An aspartate in a surface loop, flanked by helices and a nearby strand, marks this site on the target, an ABM domain-containing protein from Actinomycetes. The binder is an antibody Fv, numbered sequentially along each chain. All structures and binding outcomes here are computed, and none is measured in an assay.

Target: MTFAVVSVHSPRAEHRDAVLDSMQRYSGVARSQPGLVWTGVVDDAGGRFVGIAVWENEDAARRAAPALMAEVGDDPFTTWDEHPIDSLRGLLR

Starting design: VH: EVKLEESGAELVRPGASVTLSCAASGYTFTDYKMHWVKQPPVGGLEWIGTLDPEKGKTAYNQNFKGRATLTADKSSSTAYMELRSLTSEDSAVYYCTRSQSTRPKKSGSGWMDYWGQGTSVTVSS VL: DIQMTQSPSSLSASLGGKVTITCQSSQDVFELLGWYQHKPGKGPRLLIHYAFVLQPDIPSRFSGSGSGRDYSFSISNLEPEDTATYYCLQRFDESRTFGAGTKLELK

Structure prediction before any mutation:
């Protein structure tokens, strides 16, 4: 079963470009990982960015995650975002 | 072979300052951030702060903000920590430790993966 | 600030046995949690990064798991050299927080 990873960022106005850059670097690493089906960033017009990555299965997502978080895990999200990152991980039905 | 050679033991009086050094060799100094960690005689490890020697950028634990200063000398590949206004609560072993910060980042990037042997600091009257 | 609650504070175990240590974070750390071994007179040694990834040259009898706020570390087939204090570390954002540590003694 395909597996989705979703993250919601609420960037402060002065940090929108930095948050988007972080999400684009994440997507770049994801595209190099085995088992990615697709990835994209949604601009919800309300000021949020929603990152979506779809994987062939949960194991593919799990194996890719260390490299993904190595790329962005030191980014200062508490400075950049108004709220903590909201995330959802699950099977696509 | 990677080495982090820490300065020798310090005996200091309350209210004084101390500067500890951590001389790095066996790797490219500016490819790694340097961290400092406290081990008190009783209790666990406490992160003090991080220095990026390439950019000079620092981050500090709030408990040490204003009392600790991290610096580095790229030409000697040496990191320094100054700790000011010492009290008996500062008596501890202090470690330097590195984390890889160059791109492209890998799974192990950003983890404190090599540690010095520690410097003992004793603050007594 | 992210707080880490590590349990238990100490363990006694038999050679060849298995122990499990836990850490709970005050918020999601996105598996940016590592496990360290610390022996007297030496610097700490990184065993596991990203919750479950073994460092090079670390035996597979060491393992880690968990997600979100709840993480576990286990040692199976305990050997005498496993006597040490073990710490979790979170590294989300720019901050670093160690758990209080677990002292393991073999009996």
């Amino acid at each position: 079963m395909t597996f989705a990873v979703v993250s919601v960022h609420s960037p402060r106005a002065e940090h929108r470009d930095a948050v988007l850059d972080s999400m684009q670097r994440y997507s770049g690493v994801a595209r190099s990982q085995p088992g990615l089906v697709w990835t994209g960033v949604v601009d919800d017009a309300g000021g949020r960015f929603v990152g979506i990555a779809v994987w062939e299965n949960e194991d593919a997502a799990r194996r890719a995650a260390p490299a993904l978080m190595a790329e962005v895990g030191d980014d200062p999200f508490t400075t950049w975002d108004e709220h903590p990152i909201d995330s959802l991980r699950g099977l696509l039905r | 072979e990677v080495k982090l050679e820490e300065s020798g033991a310090e005996l200091v009086r309350p209210g004084a300052s101390v500067t500890l050094s951590c001389a790095a060799s066996g790797y490219t100094f500016t490819d790694y951030k340097m961290h400092w960690v406290k081990q008190p005689p009783v209790g666990g490890l406490e992160w003090i702060g991080t220095l990026d020697p390439e950019k000079g950028k620092t981050a500090y634990n709030q408990n040490f903000k204003g009392r600790a200063t991290l610096t580095a000398d790229k030409s000697s590949s040496t990191a320094y920590m100054e700790l000011r206004s010492l009290t008996s609560e500062d008596s501890a072993v202090y470690y330097c430790t590195r984390s890889q910060s160059t791109r492209p980042k890998k799974s192990g990037s950003g983890w404190m993966d090599y540690w010095g042997q520690g410097t003992s600091v004793t603050v007594s009257s | 600030d992210i707080q880490m609650t590590q349990s238990p504070s100490s363990l006694s175990a038999s050679l060849g046995g298995k122990v499990t240590i836990t850490c709970q974070s005050s918020q999601d750390v996105f598996e940016l949690l590592g496990w360290y071994q610390h022996k007297p007179g030496k610097g700490p040694r990184l065993l596991i990064h990203y919750a479950f990834v073994l460092q090079p040259d670390i035996p597979s009898r060491f393992s880690g798991s968990g997600s979100g706020r709840d993480y576990s570390f286990s040692i199976s087939n305990l050997e005498p050299e496993d006597t040490a204090t073990y710490y979790c570390l979170q590294r989300f954002d720019e901050s670093r927080t160690f758990g209080a540590g677990t002292k393991l003694e073999l009996k």

That aspartate, Asp74, begins in salt bridges with light-chain Arg91 and Arg96. Each candidate is compared with its parent, the best design so far.

## Candidate 1

Heavy-chain Arg103 (CDR-H3) pairs with target Glu71 near the like-charged Arg25, and light-chain Phe92 (CDR-L3) rests on target Phe77 and Ile85. Does replacing Arg103 with Gln and Phe92 with Tyr help or harm binding?

Prediction: It harms greatly. No reliable pose emerges, so contacts cannot explain the drop or apportion it.

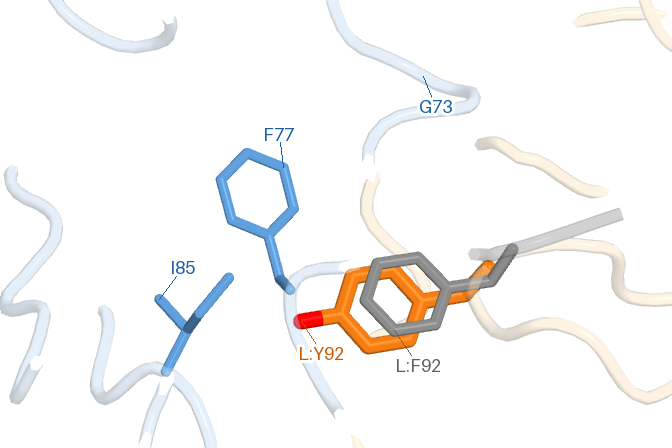
Light-chain Phe92 to Tyr near target Gly73, Phe77 and Ile85, with the old side chain gray, the new orange and target residues blue. Throughout, dashed lines are the polar contacts of just the one model drawn; a bond that most other predictions lack is treated as absent in the text.

## Candidate 2

Heavy-chain Gly110 (CDR-H3) grazes target Asp74, while light-chain Tyr50 (CDR-L2) covers target Ala65, Pro66 and Met69. Is the variant with Gly110 to Trp and Tyr50 to Arg a stronger binder?

Prediction: No, far weaker. In an altered pose, Trp110 hydrogen-bonds to the Pro66 backbone and meets Met69 and Ala70, while Arg50 only brushes Pro66. Added bulk, or a charge facing this nonpolar helix, may displace the binder.

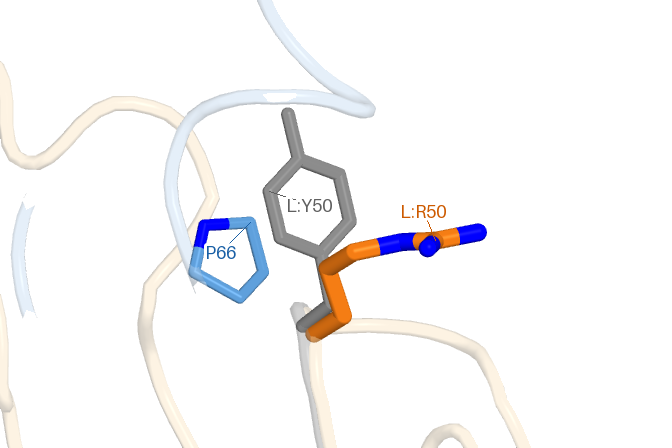
Light-chain Tyr50 to Arg beside target Pro66, with the old binder overlaid on the new pose.

## Candidate 3

Light-chain Phe92 lies against target Phe77 and Ile85. If the parent acquires Phe92 to Tyr alone, which way does binding move?

Prediction: Downward. Tyr92 shifts to target Thr78, and light-chain Asp93 loses backbone hydrogen bonds to target Gly73 and Thr78, though contacts form elsewhere. The added hydroxyl probably suits this hydrophobic patch poorly.

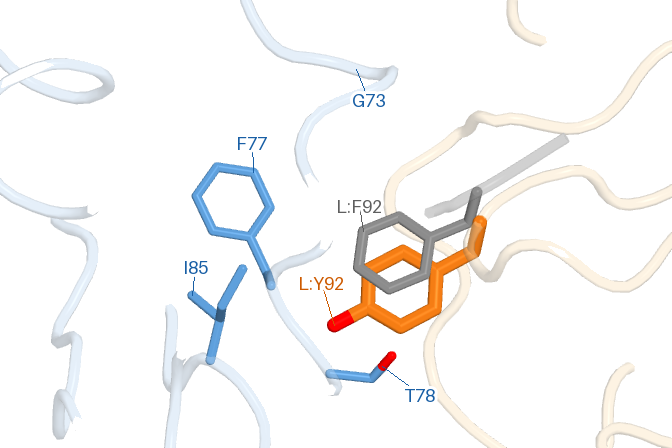
Light-chain Phe92 to Tyr among target Gly73, Phe77, Thr78 and Ile85.

## Candidate 4

Light-chain Phe52 (CDR-L2) skims target Arg62 and Pro66. Does Phe52 to Leu help or harm?

Prediction: Neither, really. Leu52 settles against Arg62, light-chain Asp28 gains a hydrogen bond to target Ser87, and heavy-chain Arg103 leaves target Glu71 and Arg25. Either nonpolar side chain seems adequate here.

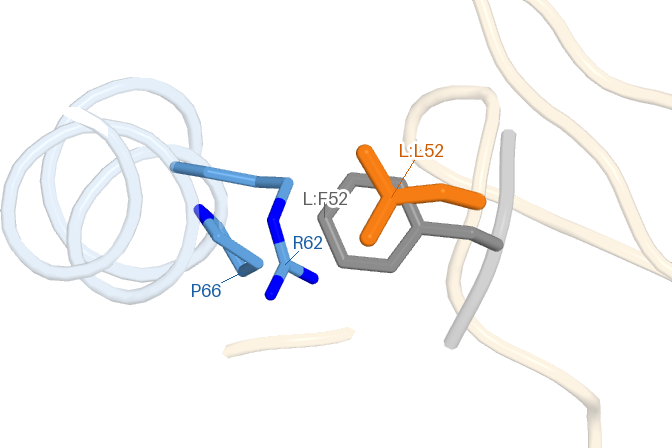
Light-chain Phe52 to Leu near target Arg62 and Pro66.

## Candidate 5

Heavy-chain Pro104 (CDR-H3) has no lasting contact with the target. Is the Pro104 to Tyr variant a stronger binder?

Prediction: Yes, stronger, and it becomes the parent. Tyr104 makes no stable contact either, but heavy-chain Thr102 now hydrogen-bonds to target Asp74. Heavy-chain Lys105 leaves target Ala70 to take over Glu71 from Arg103, which withdraws from target Arg25. Removing proline's backbone constraint may let the loop settle more favorably.

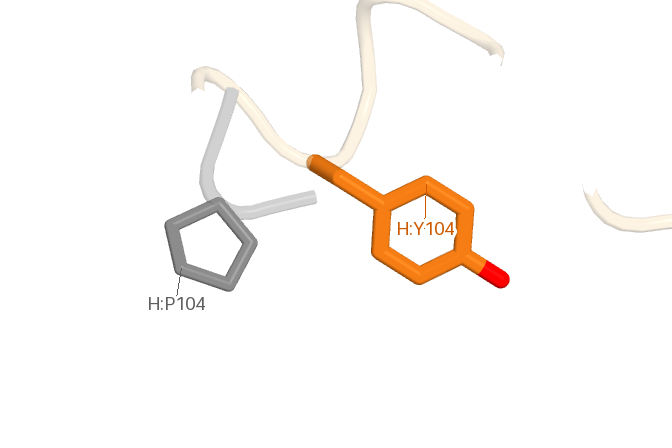
Heavy-chain Pro104 to Tyr, with the old binder overlaid on the new pose and no target residue near enough to draw.

## Candidate 6

Heavy-chain Lys106 (CDR-H3) brushes target Ala70, and light-chain Phe30 (CDR-L1) sits on target Ile85 and Ser87. With Lys106 to Met and Phe30 to Met, where does binding go?

Prediction: Sharply downward. Met106 still skims Ala70, while Met30 keeps only Ile85. A flat ring may cover this strand better, but either replacement could be responsible.

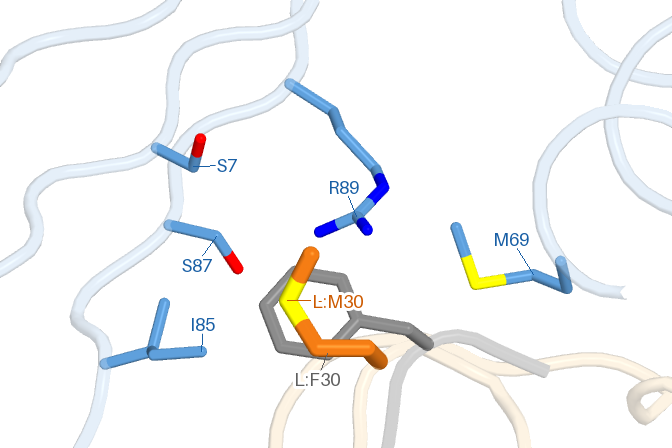
Light-chain Phe30 to Met near target Ile85, Ser87 and Arg89.

## Candidate 7

Light-chain Asp28 (CDR-L1) hydrogen-bonds to target Ser87 and pairs with Arg89, while light-chain Phe92 contacts target Phe77 and Ile85. Do Asp28 to Val and Phe92 to Gly help or harm?

Prediction: They harm greatly. Val28 merely leans on Ser87, Gly92 loses contact, and light-chain Asp93 loosens from target Thr78. Lost charge pairing and lost hydrophobic burial could both contribute.

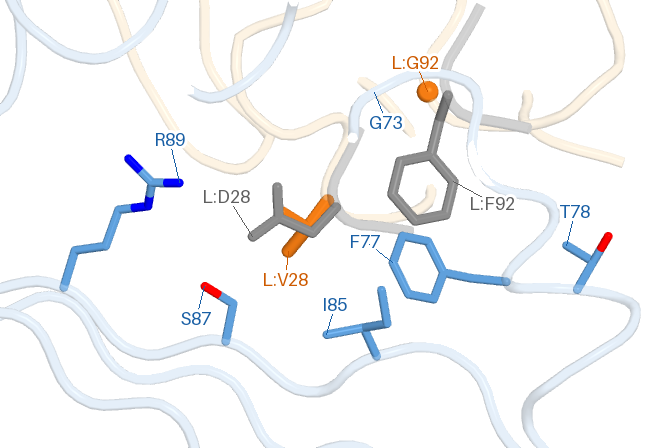
Light-chain Asp28 to Val and Phe92 to Gly near target Phe77, Ile85, Ser87 and Arg89.

## Candidate 8

Heavy-chain Lys106 only just reaches target Ala70. Does the Lys106 to Tyr variant bind more strongly?

Prediction: No, much more weakly. Tyr106 finds no lasting partner, heavy-chain Thr102 loses packing against target Asp74, and light-chain Phe52 leaves target Arg62 and Pro66. The bulky ring may disturb the loop and thus the binder's seating.

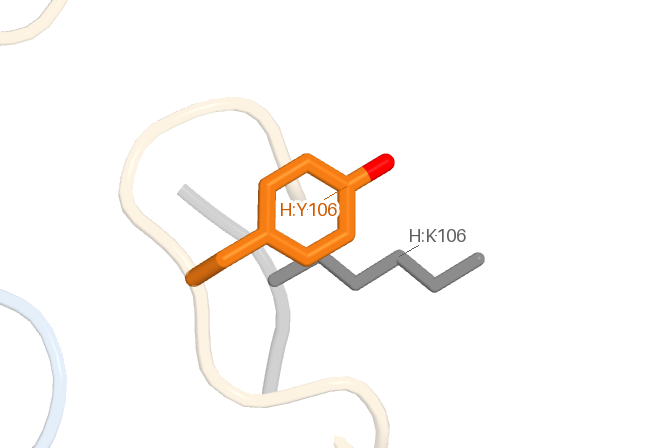
Heavy-chain Lys106 to Tyr, with the old binder overlaid on the new pose and no target residue within drawing range.

## Candidate 9

Light-chain Gln27 (CDR-L1) rests on target Pro84. If the parent takes on Gln27 to Tyr, which way does binding move?

Prediction: Probably nowhere. Tyr27 rests on the same proline, and its ring apparently adds little.

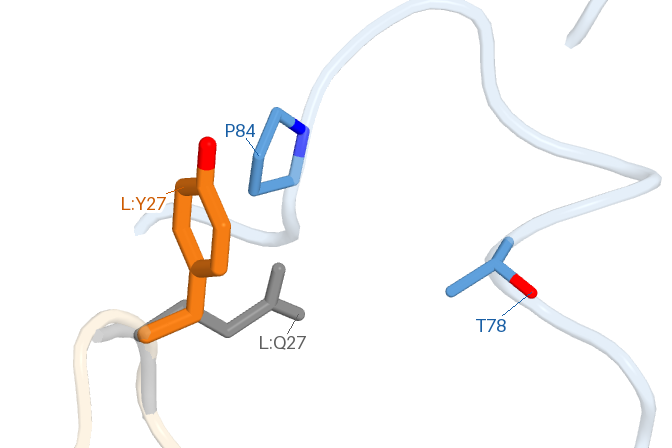
Light-chain Gln27 to Tyr near target Thr78 and Pro84.

## Candidate 10

Light-chain Asp28 makes polar links to target Ser87 and Arg89. Does Asp28 to Leu alone help or harm?

Prediction: It harms. Leu28 lies against target Asp86 and Ser87, and heavy-chain Thr102 trades target Asp74 for the Ala70 backbone. Leucine can form neither a salt bridge nor a side-chain hydrogen bond, which likely explains the decline.

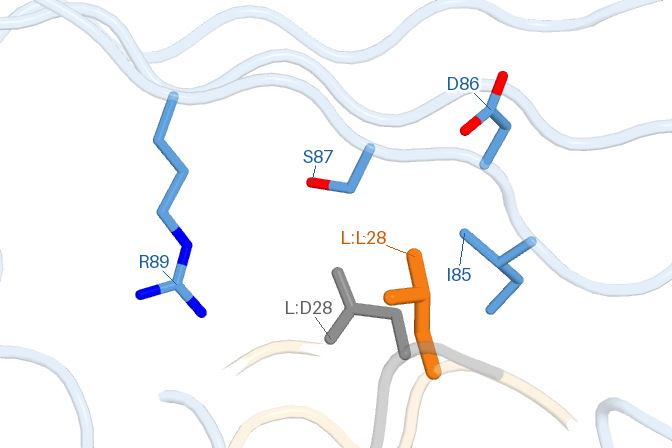
Light-chain Asp28 to Leu beside target Asp86, Ser87 and Arg89.

## Candidate 11

Light-chain Gln27 meets target Pro84, and light-chain Phe92 meets target Phe77 and Ile85. Is the variant with Gln27 to Glu and Phe92 to Tyr stronger?

Prediction: No, far weaker. Glu27 hardly reaches Pro84, while Tyr92 keeps the old partners. These contacts explain little, although Tyr92 alone also lowers predicted binding in candidate 3.

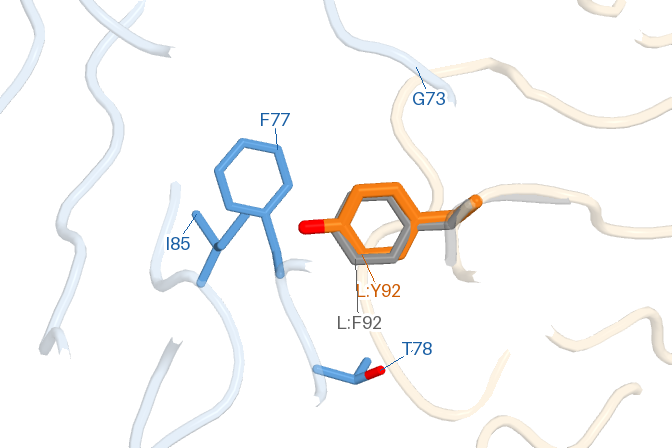
Light-chain Phe92 to Tyr near target Phe77, Thr78 and Ile85.

## Candidate 12

Heavy-chain Thr102 (CDR-H3) nestles against target Asp74 and hydrogen-bonds to it, while heavy-chain Lys106 grazes target Ala70. With Thr102 to Ser and Lys106 to Thr, where does binding go?

Prediction: Upward, and both replacements pass to the new parent. Ser102 and Thr106 keep the same contacts, leaving the gain unexplained. Smaller side chains may ease the loop's fit, but neither replacement can be credited alone.

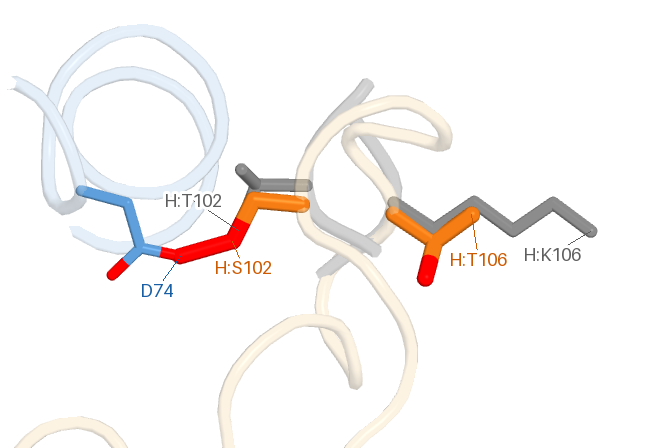
Heavy-chain Thr102 to Ser and Lys106 to Thr with target Asp74.

## Candidate 13

In CDR-L1, light-chain Glu31 touches target Ala65 and pairs with Arg89, and light-chain Leu32 lies on target Met69 and Gly73. Do Glu31 to Asp and Leu32 to Phe help or harm?

Prediction: They harm greatly. Asp31 pairs with target Arg62 instead, Phe32 keeps the old partners, and surrounding contacts rearrange. The larger ring may crowd the interface, or the shorter acid may pull it askew.

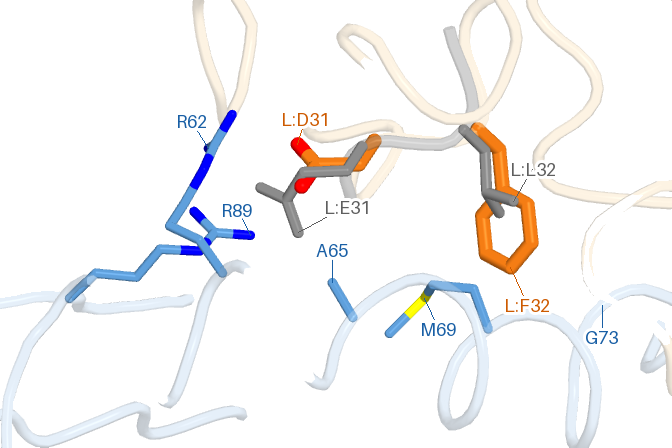
Light-chain Glu31 to Asp and Leu32 to Phe near target Arg62, Met69, Gly73 and Arg89.

## Candidate 14

Heavy-chain Lys55 (CDR-H2) makes no consistent target contact. Is the Lys55 to Asp variant a stronger binder?

Prediction: No, it binds about as well. Asp55 also stays clear, so the charge reversal probably goes unfelt.

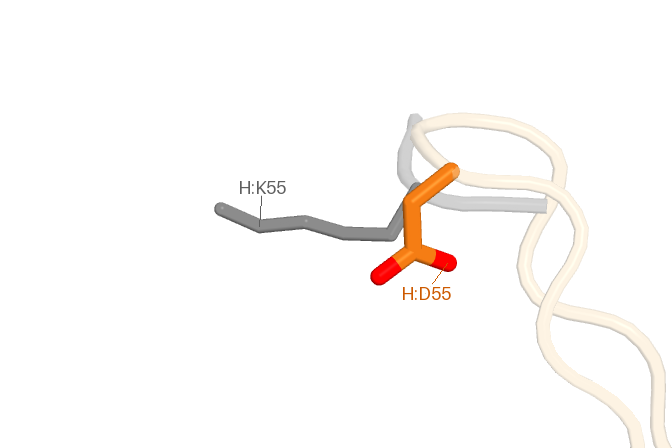
Heavy-chain Lys55 to Asp, with no target residue close enough to show.

## Candidate 15

Light-chain Arg91 (CDR-L3) forms a salt bridge with target Asp74. If the parent acquires Arg91 to Gln, which way does binding move?

Prediction: Steeply downward. Gln91 only skims target Gly73 and Asp74, and heavy-chain Ser102 loses its hydrogen bond there. Heavy-chain Lys33 pairs with Asp74 but apparently cannot compensate, suggesting that the charge's placement matters.

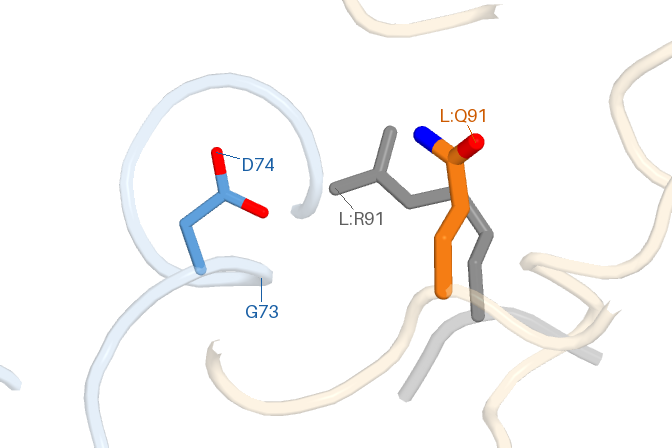
Light-chain Arg91 to Gln beside target Gly73 and Asp74.

## Candidate 16

Light-chain Glu31 contacts target Ala65 and forms a salt bridge with Arg89. Does Glu31 to Tyr help or harm?

Prediction: It helps, and the replacement is kept. Tyr31 gives up the salt bridge and lies against target Arg62 and Ala65. Covering this helix with a ring may be worth more, especially as light-chain Asp28 still pairs with Arg89.

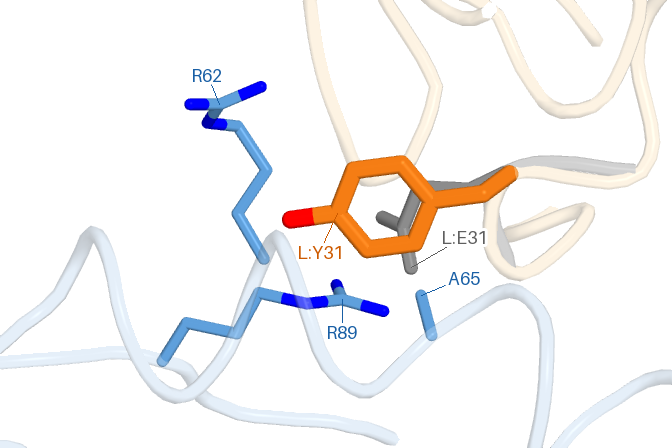
Light-chain Glu31 to Tyr near target Arg62, Ala65 and Arg89.

## What the predictions favor

Candidate 16 is the best design, carrying heavy-chain Thr102 to Ser, Pro104 to Tyr and Lys106 to Thr, plus light-chain Glu31 to Tyr. It has a confidently modelled interface and is predicted to bind far better than the start.

Final design: VH: EVKLEESGAELVRPGASVTLSCAASGYTFTDYKMHWVKQPPVGGLEWIGTLDPEKGKTAYNQNFKGRATLTADKSSSTAYMELRSLTSEDSAVYYCTRSQSSRYKTSGSGWMDYWGQGTSVTVSS VL: DIQMTQSPSSLSASLGGKVTITCQSSQDVFYLLGWYQHKPGKGPRLLIHYAFVLQPDIPSRFSGSGSGRDYSFSISNLEPEDTATYYCLQRFDESRTFGAGTKLELK

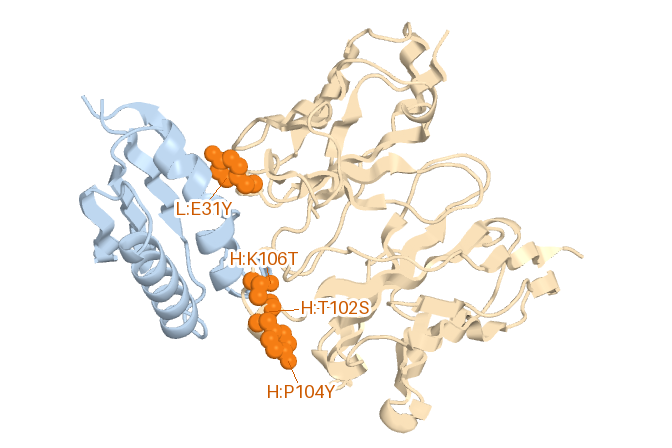
The final complex, with the target pale blue, the binder pale orange and side chains changed from the start as orange spheres.

The predictions favor surrounding target Asp74 with positive charge from light-chain Arg91 and Arg96 and a hydroxyl from heavy-chain Ser102. Target Arg89 and Ser87 suit an acid at light-chain 28. In the final model, heavy-chain Lys105 also pairs with target Glu71, and light-chain Asp93 hydrogen-bonds to target Thr78.

Nonpolar packing supplies the rest. Target Phe77 and Ile85 favor phenylalanine at light-chain 92, with Phe30 alongside. The target surface from Arg62 to Gly73 takes light-chain Tyr31, Leu32, Tyr50 and Phe52, although only paired replacements probe positions 30, 32 and 50.

The predictions argue against neutralizing light-chain Arg91 or Asp28, adding a hydroxyl to light-chain Phe92, keeping proline at heavy-chain 104, or placing a bulky ring at heavy-chain 106.